# Redesigning a three-helix minibinder against a PemK/MazF family toxin

The target is a type II toxin-antitoxin system PemK/MazF family toxin from Eubacteriales, and the sequence shown may be one domain of it. Many toxins of this family cut RNA. The binder is a 79-residue minibinder made of three helices. All structures and binding outcomes described here are computed predictions; none has been measured.

Target sequence: MRKKAKVGEIWLALIPEISKTKELNIIIKKRPCLIIDDGHGFIIENSQDYLGMKISSQNNKHNKEIKNWDDLGLKKKSYIRIEVPIKIEEKQLIKKIGSINKYDMYIYLNELSDFFNNDIINKFKKVGDEDS

Starting binder sequence: GIEEIKELLKQIKKILEKYENKPDTPKLKKLYDELKKIYDELKAILKSGKSKTINFKDVVFYFHIAVTDFLFVVAKLQQ

## The site and the starting interface

The target offers a largely greasy surface with charges around it. Strand residues P16, I18 and I26 form one patch, with L24 in a nearby loop. L51, P85 and I86 form another, and F115 and F116 add aromatic surface from a helix. Among these lie the charged residues E23, E83, K87 and E89.

The binder meets this surface with helices 1 and 3. In helix 1, Q11, K14 and I15 touch target L24, and the K18 side chain hydrogen-bonds to the backbone of E23. E4 lies close to target E83, a pairing of like charges. Helix 3 does most of the work: F61 sits among I43, L51, P85 and F116, D69 forms a salt bridge with K87, L71 covers P16, I18 and I26, and Q78 hydrogen-bonds to the backbone of I26.

Each design below changes the best design so far, called the parent.

## E4Y/I15Q

This design changes two helix 1 residues, E4Y and I15Q. The predicted effect is negative, and the parent stays. Y4 leaves the like-charge pairing with target E83 and rests against V84. Q15 gains a hydrogen bond to the backbone of L24, but the contacts I15 made with the I18 and L24 side chains are gone, as is Q11's contact with L24. A likely reason is that a polar side chain suits this greasy patch poorly, though the two mutations are not separated.

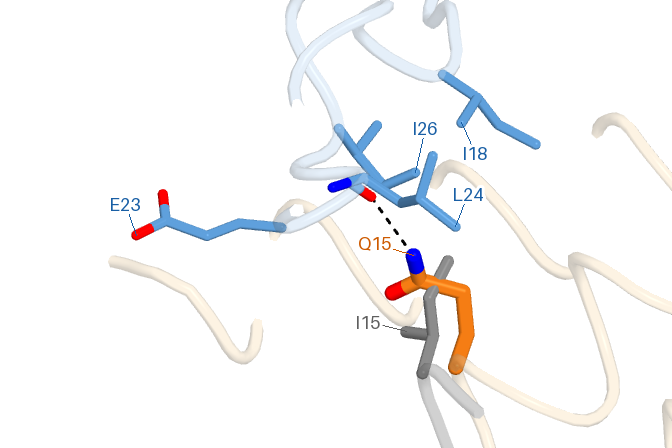
Close-up of I15Q, with the old side chain in gray, the new one in orange and target residues I18, E23, L24 and I26 in blue. Each close-up shows one of several predicted models, with close polar atoms joined by dashes; the text counts only contacts that most of the models share.

## S48K/T68S

S48K lies in helix 2, away from the target, and T68S lies in helix 3 beside K87. Together they have a positive predicted effect, so this design becomes the parent. S68 keeps the side-chain hydrogen bond to the backbone of K87 and now touches I86 rather than the K87 side chain. The binder also shifts: D69 lies closer against K87, while F56 loses I120. Serine's smaller size may ease the fit, but the contacts do not show which mutation matters.

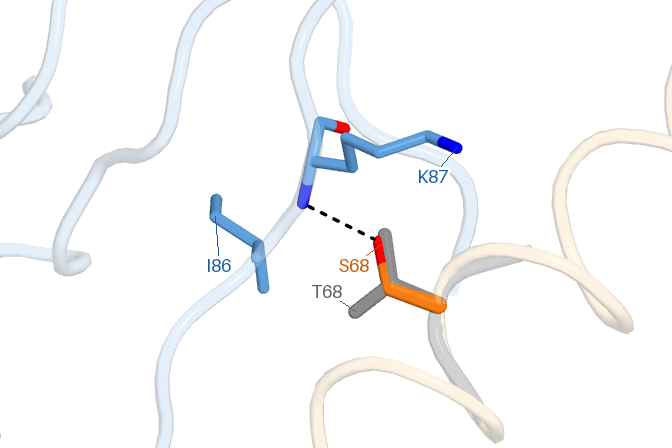
Close-up of T68S, with the old binder laid onto the new pose and target residues I86 and K87 shown.

## L8M

L8M is a single mutation in helix 1, where L8 makes only marginal contact with target I18. The predicted effect is strongly negative, and the parent is kept. The model does not settle on a reliable placement for this design, so no new contacts can be read. Methionine is also hydrophobic, only more flexible, and the slight contact with I18 does not explain so large a loss.

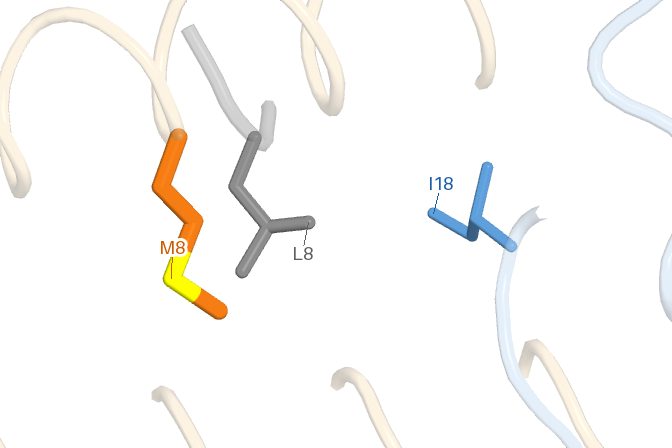
Close-up of L8M, with the variant laid onto the earlier design's pose and target residue I18 shown.

## V59I/L71Y

Both mutations are in helix 3: V59I, which has no steady target contact, and L71Y, on the patch of P16, I18 and I26. The prediction moves in the negative direction, and the parent is unchanged. Y71 still touches the same three target residues as L71, but the binder shifts. Tyrosine's extra bulk and polar hydroxyl may be awkward here, although V59I could also contribute.

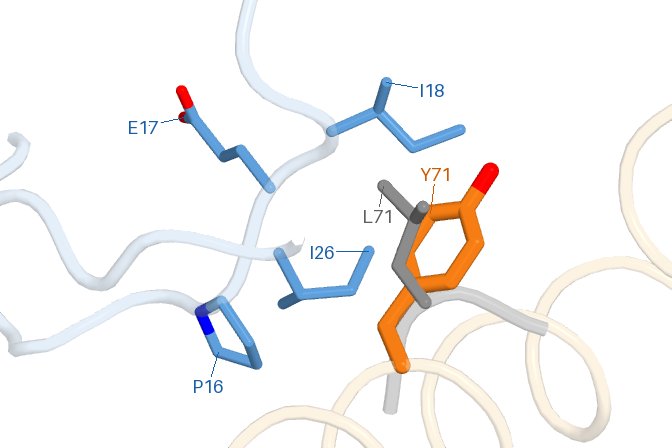
Close-up of L71Y, with target residues P16, E17, I18 and I26 shown.

## D40R

D40R reverses a charge in helix 2. Its predicted effect is neutral, and the parent stays in place. Neither D40 nor R40 has a steady contact with the target. With no target partner nearby, even a full reversal of charge appears to matter little.

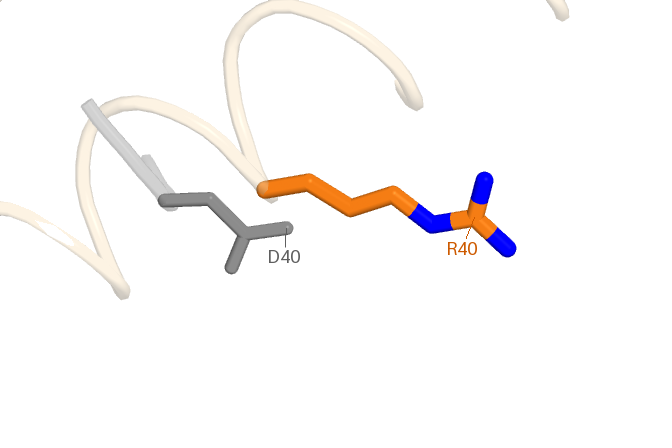
Close-up of D40R, with the old binder laid onto the new pose and no target residue close enough to be drawn.

## F72I

F72I replaces an aromatic residue in helix 3 with a smaller aliphatic one. The predicted effect is positive, and the design is carried forward as the parent. In the previous parent F72 lies against target E89 and Q92; I72 keeps E89, gives up Q92 and reaches K87. S68 also gains contact with the K87 side chain. As the only mutation, F72I can be credited with the gain, perhaps because the smaller side chain lets helix 3 fit more closely around K87.

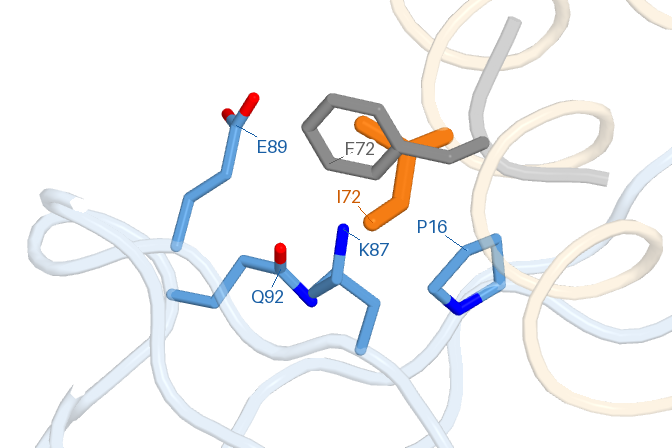
Close-up of F72I, with target residues P16, K87, E89 and Q92 shown.

## K76V

K76V removes a positive charge near the end of helix 3. The predicted effect is close to nil, and the parent remains. K76 forms a salt bridge with target E89 but also sits near K91, which carries the same charge; V76 has no steady contact with either. Losing an attraction and a repulsion together may roughly cancel. Elsewhere, F61 gains M53 and F115, while K57 loses F116.

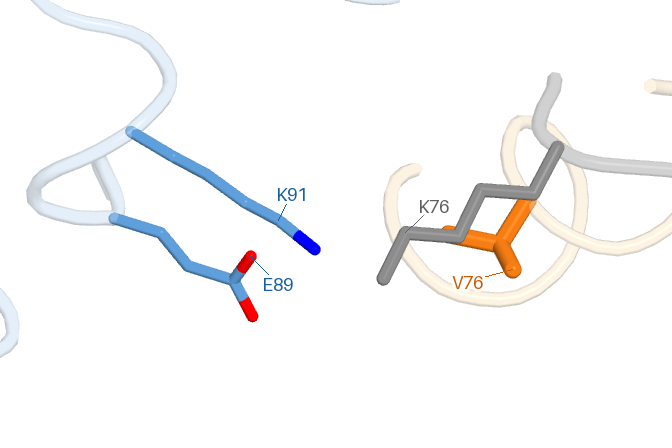
Close-up of K76V, with target residues E89 and K91 shown.

## D69Y/K76Y/Q78Y

Three helix 3 residues become tyrosine: D69Y, K76Y and Q78Y. The predicted effect is strongly negative, and the parent is retained. In the parent, D69 and K76 form salt bridges with target K87 and E89, and the Q78 side chain hydrogen-bonds to the backbone of I26. The new design has no dependable pose, so the tyrosines' contacts are unknown. Losing the charge of D69 opposite K87 is a plausible cause, but three bulky mutations at once hide their separate effects.

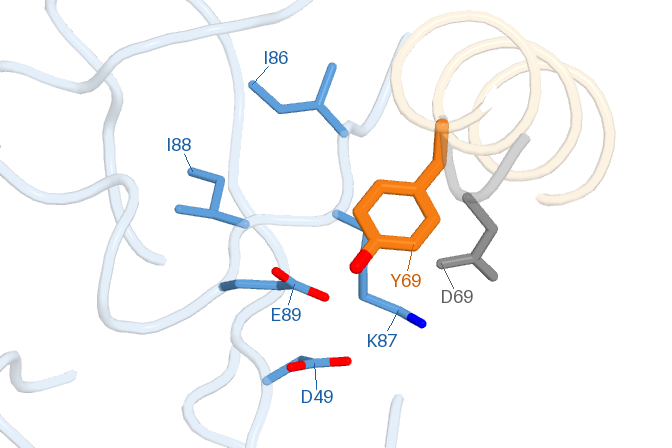
Close-up of D69Y, with the variant laid onto the earlier design's pose and target residues D49, I86, K87, I88 and E89 shown.

## K14H/S68E

This design pairs K14H in helix 1 with S68E in helix 3. Here too the predicted effect is strongly negative, and the parent does not change. K14 rests on target L24; S68 touches I86 and K87 and hydrogen-bonds to the backbone of K87. No trustworthy pose emerges for the variant. Glutamate could in principle attract K87, but it is larger than serine and places a charge beside I86, which may be the greater cost. K14H cannot be excluded.

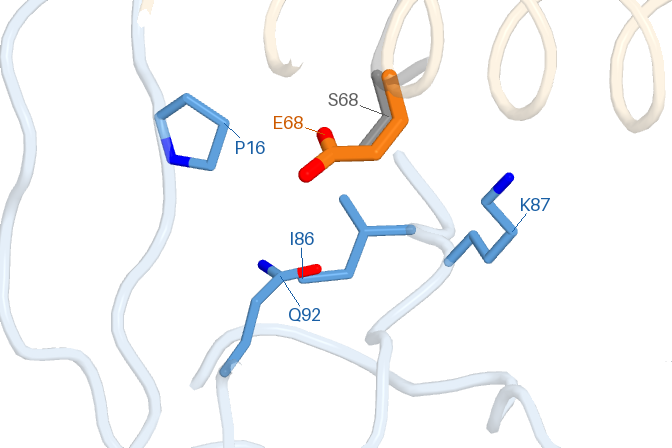
Close-up of S68E, with target residues P16, I86, K87 and Q92 shown.

## K50M/F61W/S68I

K50M sits in a loop without steady target contact, while F61W and S68I both fall within the helix 3 interface. The design is predicted to bind much less well than the parent, which stays. F61 touches target L51, P85, L112 and F116, and S68 bonds to the backbone of K87. The model gives no secure pose for the variant. Isoleucine has no hydroxyl to replace serine's hydrogen bond, which offers one reason; tryptophan's greater size may be another problem, but the mutations are not isolated.

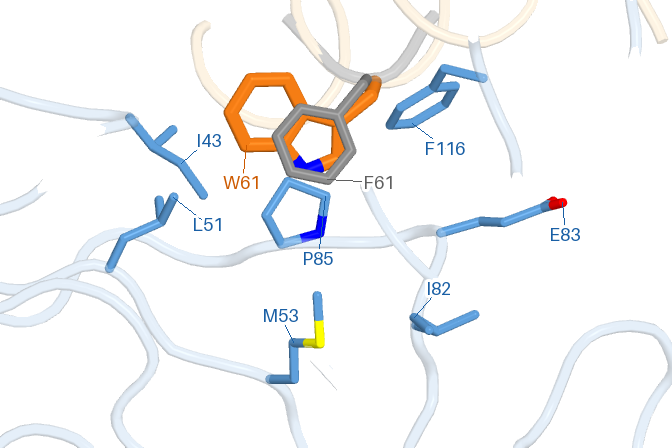
Close-up of F61W, with the variant laid onto the earlier design's pose and target residues I43, L51, M53, I82, E83, P85 and F116 shown.

## K14E/N55E/Q78L

K14E is in helix 1, and N55E and Q78L are in helix 3. Taken together, their predicted effect is neutral, and the parent stands. E14 still touches target L24, and position 55 has no steady contact before or after. L78 keeps its contact with I26 but loses the side-chain hydrogen bond to that residue's backbone. I15 and L71 both gain I26, and K18's hydrogen bonding moves from E23 and N25 to the backbone of L24. The added greasy contacts may offset the lost polar ones.

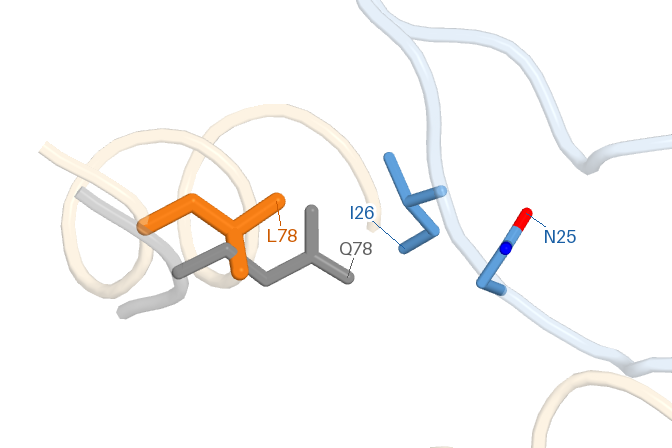
Close-up of Q78L, with target residues N25 and I26 shown.

## F61L

F61L trims the central aromatic residue of helix 3. The predicted effect is negative, and the parent holds its place. L61 keeps target P85 and F116 and gains I43, but loses L51 and L112. Nearby, D58 loses F116 and H64 loses P85. With only one mutation, the loss belongs to F61L; leucine probably fills this pocket less well than the larger, aromatic phenylalanine.

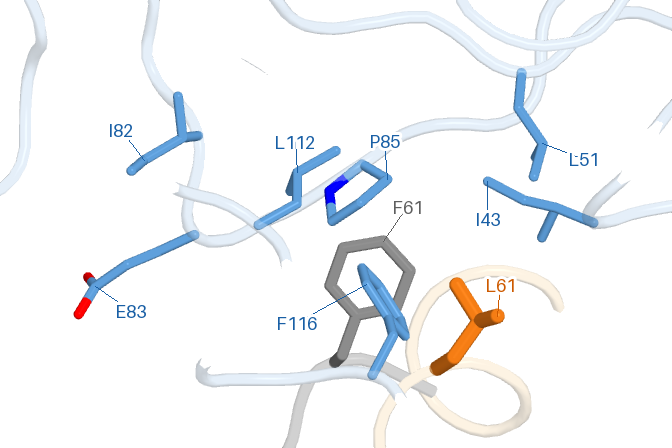
Close-up of F61L, with target residues I43, L51, I82, E83, P85, L112 and F116 shown.

## K50L/F61L

The same F61L mutation now appears with K50L in the neighboring loop. Again the predicted effect is negative, with no change of parent. L50 makes no steady contact with the target, and L61 touches only I43 and P85. D58 loses F116, I65 loses P85 and I72 loses K87. The result agrees with F61L alone: the smaller side chain appears to leave this region less well filled, and K50L brings no visible compensation.

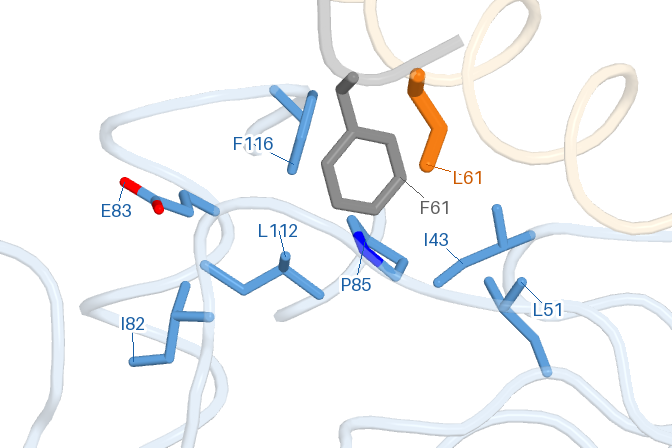
Close-up of F61L in the design that also carries K50L, with target residues I43, L51, I82, E83, P85, L112 and F116 shown.

## N55R/H64F/Q78R

All three mutations, N55R, H64F and Q78R, lie in helix 3. The predicted effect is negative, and the parent is kept. Yet the direct contacts hardly change: F64 touches target V84 and P85 as H64 does, R78 still contacts I26 and hydrogen-bonds to its backbone, and R55 has no steady contact. A75 gains P16, while K57 loses F115 and D58 loses F116. Weaker contact with the two phenylalanines may contribute, but the contacts give no clear explanation.

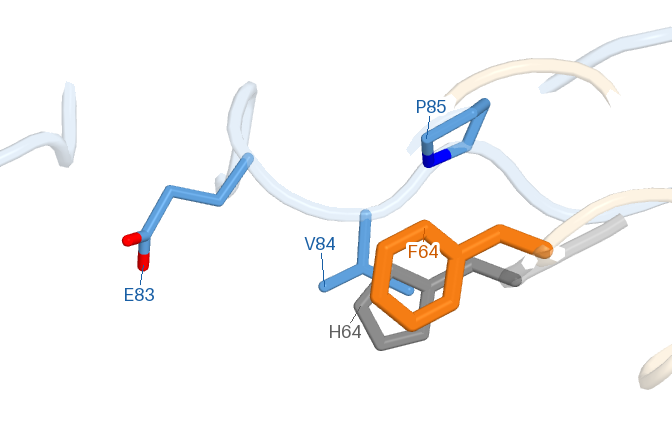
Close-up of H64F, with target residues E83, V84 and P85 shown.

## K18E/K57A/I65E

K18E changes helix 1, while K57A and I65E change helix 3. The predicted effect is strongly negative, and the parent stays. In the parent, K18 hydrogen-bonds to N25 and the backbone of E23, K57 lies against F115 and F116, and I65 touches L51 and P85. The variant has no reliable pose. Placing the charge of glutamate against L51 and P85 is probably unfavorable, but each mutation disturbs a real contact and none is isolated.

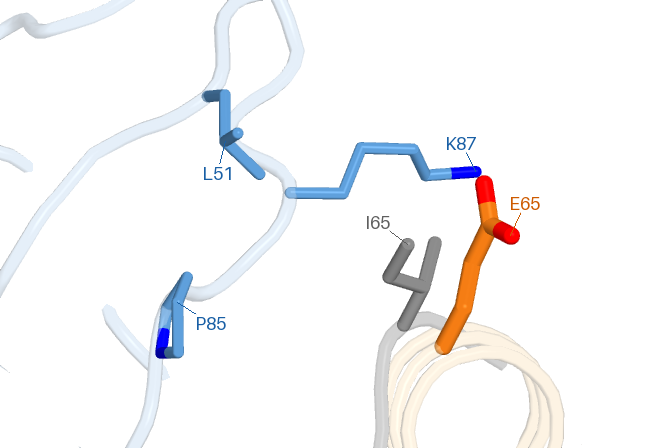
Close-up of I65E, with target residues L51, P85 and K87 shown.

## L71V

L71V shortens a hydrophobic residue in helix 3. The predicted effect is about neutral, and the parent is not replaced. V71 keeps target P16 and I18 and also touches I26. A75 gains P16 and D58 moves from F116 to F115, while K18 loses its hydrogen bond to N25 and K57 loses F116. Valine is still greasy, which may be enough for this patch.

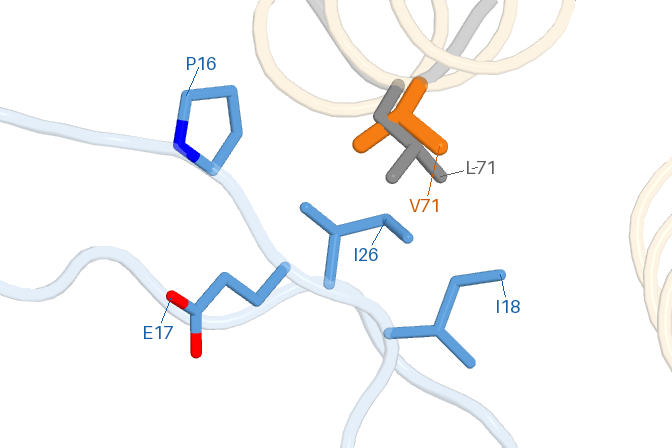
Close-up of L71V, with target residues P16, E17, I18 and I26 shown.

## T25G/D58R/V60A

T25G is in helix 2, and D58R and V60A are in helix 3. Their combined predicted effect is positive, and this design becomes the new parent. Positions 25 and 60 have no steady target contact in either design. D58 touches only F116, whereas R58 touches F115 and F116 and its side chain hydrogen-bonds to the backbone of F115. I54 and F61 also gain F115, and E4 forms a salt bridge with R81, while K57 loses F116. The longer, hydrogen-bonding arginine is a plausible contributor, but the gain belongs to the set.

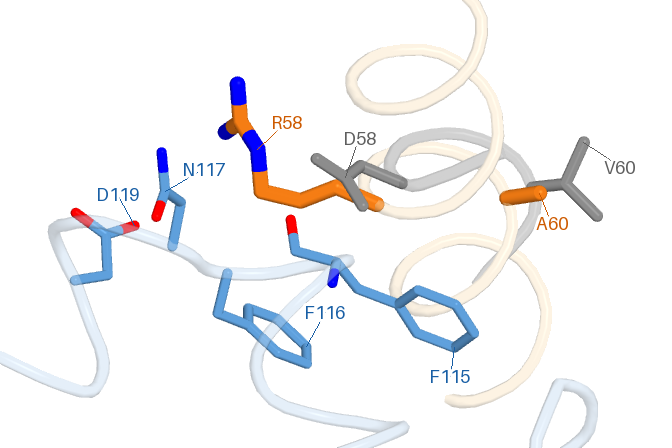
Close-up of D58R and V60A, with target residues F115, F116, N117 and D119 shown.

## K6R/S51T

K6R in helix 1 and S51T in a loop are both conservative mutations. The predicted effect is neutral, and the parent remains. Neither position has a steady target contact before or after. K6R keeps the positive charge and S51T keeps the hydroxyl, so little change is unsurprising.

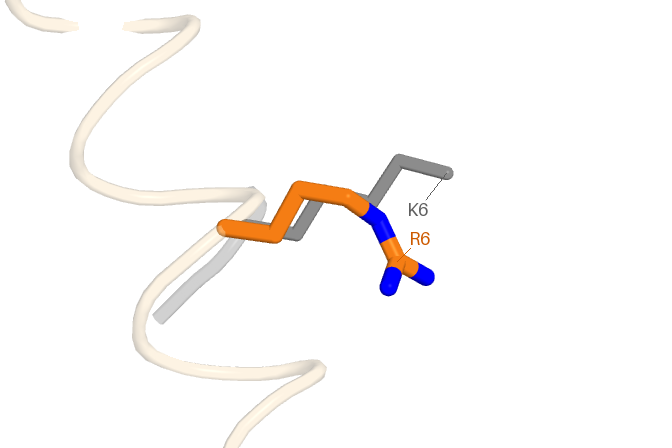
Close-up of K6R, with no target residue close enough to be drawn.

## E4Q/I15S/F61L

E4Q and I15S change helix 1, and F61L returns in helix 3. The predicted effect is strongly negative, so the parent stays. Q4 loses the salt bridge with target R81, S15 keeps L24 but loses I18, and L61 retains only P85 from the broad set of contacts F61 makes. K14, K18 and K57 also lose contacts with L24, E23 and E83, respectively; new contacts from L71 to I26 and A75 to I28 do not make up for this. Smaller or more polar side chains probably leave both greasy areas poorly covered, though the shares cannot be divided.

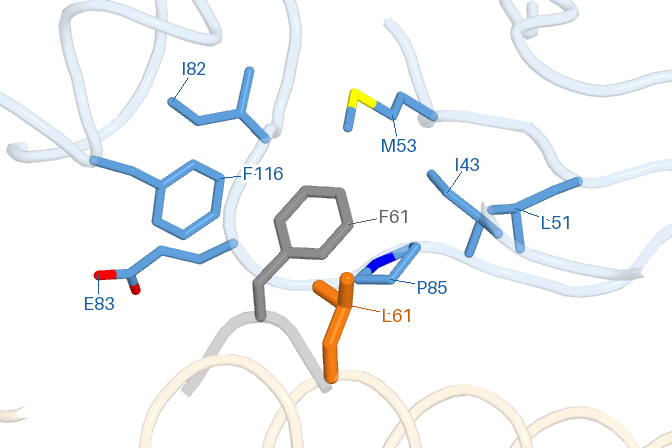
Close-up of F61L in the design that also carries E4Q and I15S, with target residues I43, L51, M53, I82, E83, P85 and F116 shown.

## The final design

The best design is the parent formed by T25G/D58R/V60A, which also carries S48K, T68S and F72I. It is predicted to bind far better than the starting design, and its modelled interface is confident.

Final binder sequence: GIEEIKELLKQIKKILEKYENKPDGPKLKKLYDELKKIYDELKAILKKGKSKTINFKRVAFYFHIAVSDFLIVVAKLQQ

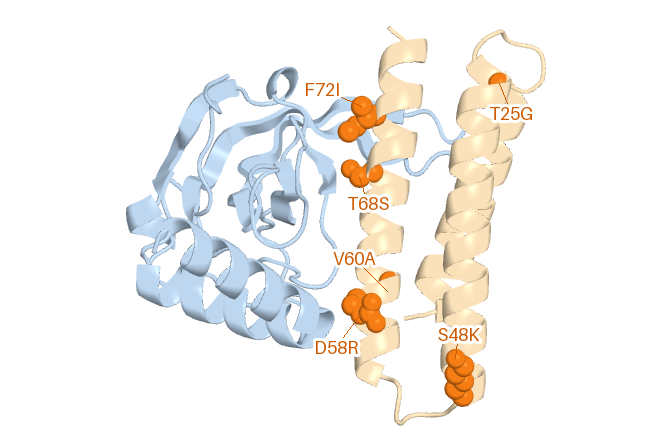
The whole final complex, with the target in pale blue, the binder in pale orange and the side chains that differ from the start as orange spheres.

## What this target wants from a binder

The predictions favor a helix 3 that covers the target's greasy surface closely and places polar groups only where they have partners. Position 61 is the clearest anchor: it favors phenylalanine, since leucine alone is predicted to be worse. Tryptophan appears only in a failed combination, so its own effect is open. Position 72 favors isoleucine over phenylalanine, also shown by a single mutation.

Position 71 needs a hydrophobic side chain against P16 and I18; valine serves about as well as leucine, while tyrosine is doubtful. Positions 15 and 65 probably want to stay greasy, because every polar or charged replacement tried there belongs to a design predicted to be worse. At position 68, a small side chain with a hydroxyl is the safest choice: serine is part of an improvement, and glutamate and isoleucine are parts of large losses.

Among the charged positions, D69 facing K87 and E4 facing R81 look worth keeping, though neither is tested alone. Arginine at 58 is promising beside F115 and F116, with the same caution. The salt bridge from K76 to E89 seems dispensable, since valine there costs little. At position 78, leucine is tolerated in one combination, so the hydrogen bond to I26 may not be essential.

The main things to avoid are shrinking F61, putting charge or polarity against the greasy patches, and crowding helix 3 with several bulky changes at once. L8 should also be left alone, even though its contacts do not explain why. Positions without target contact, such as 40, give little to gain in the one swap tried there.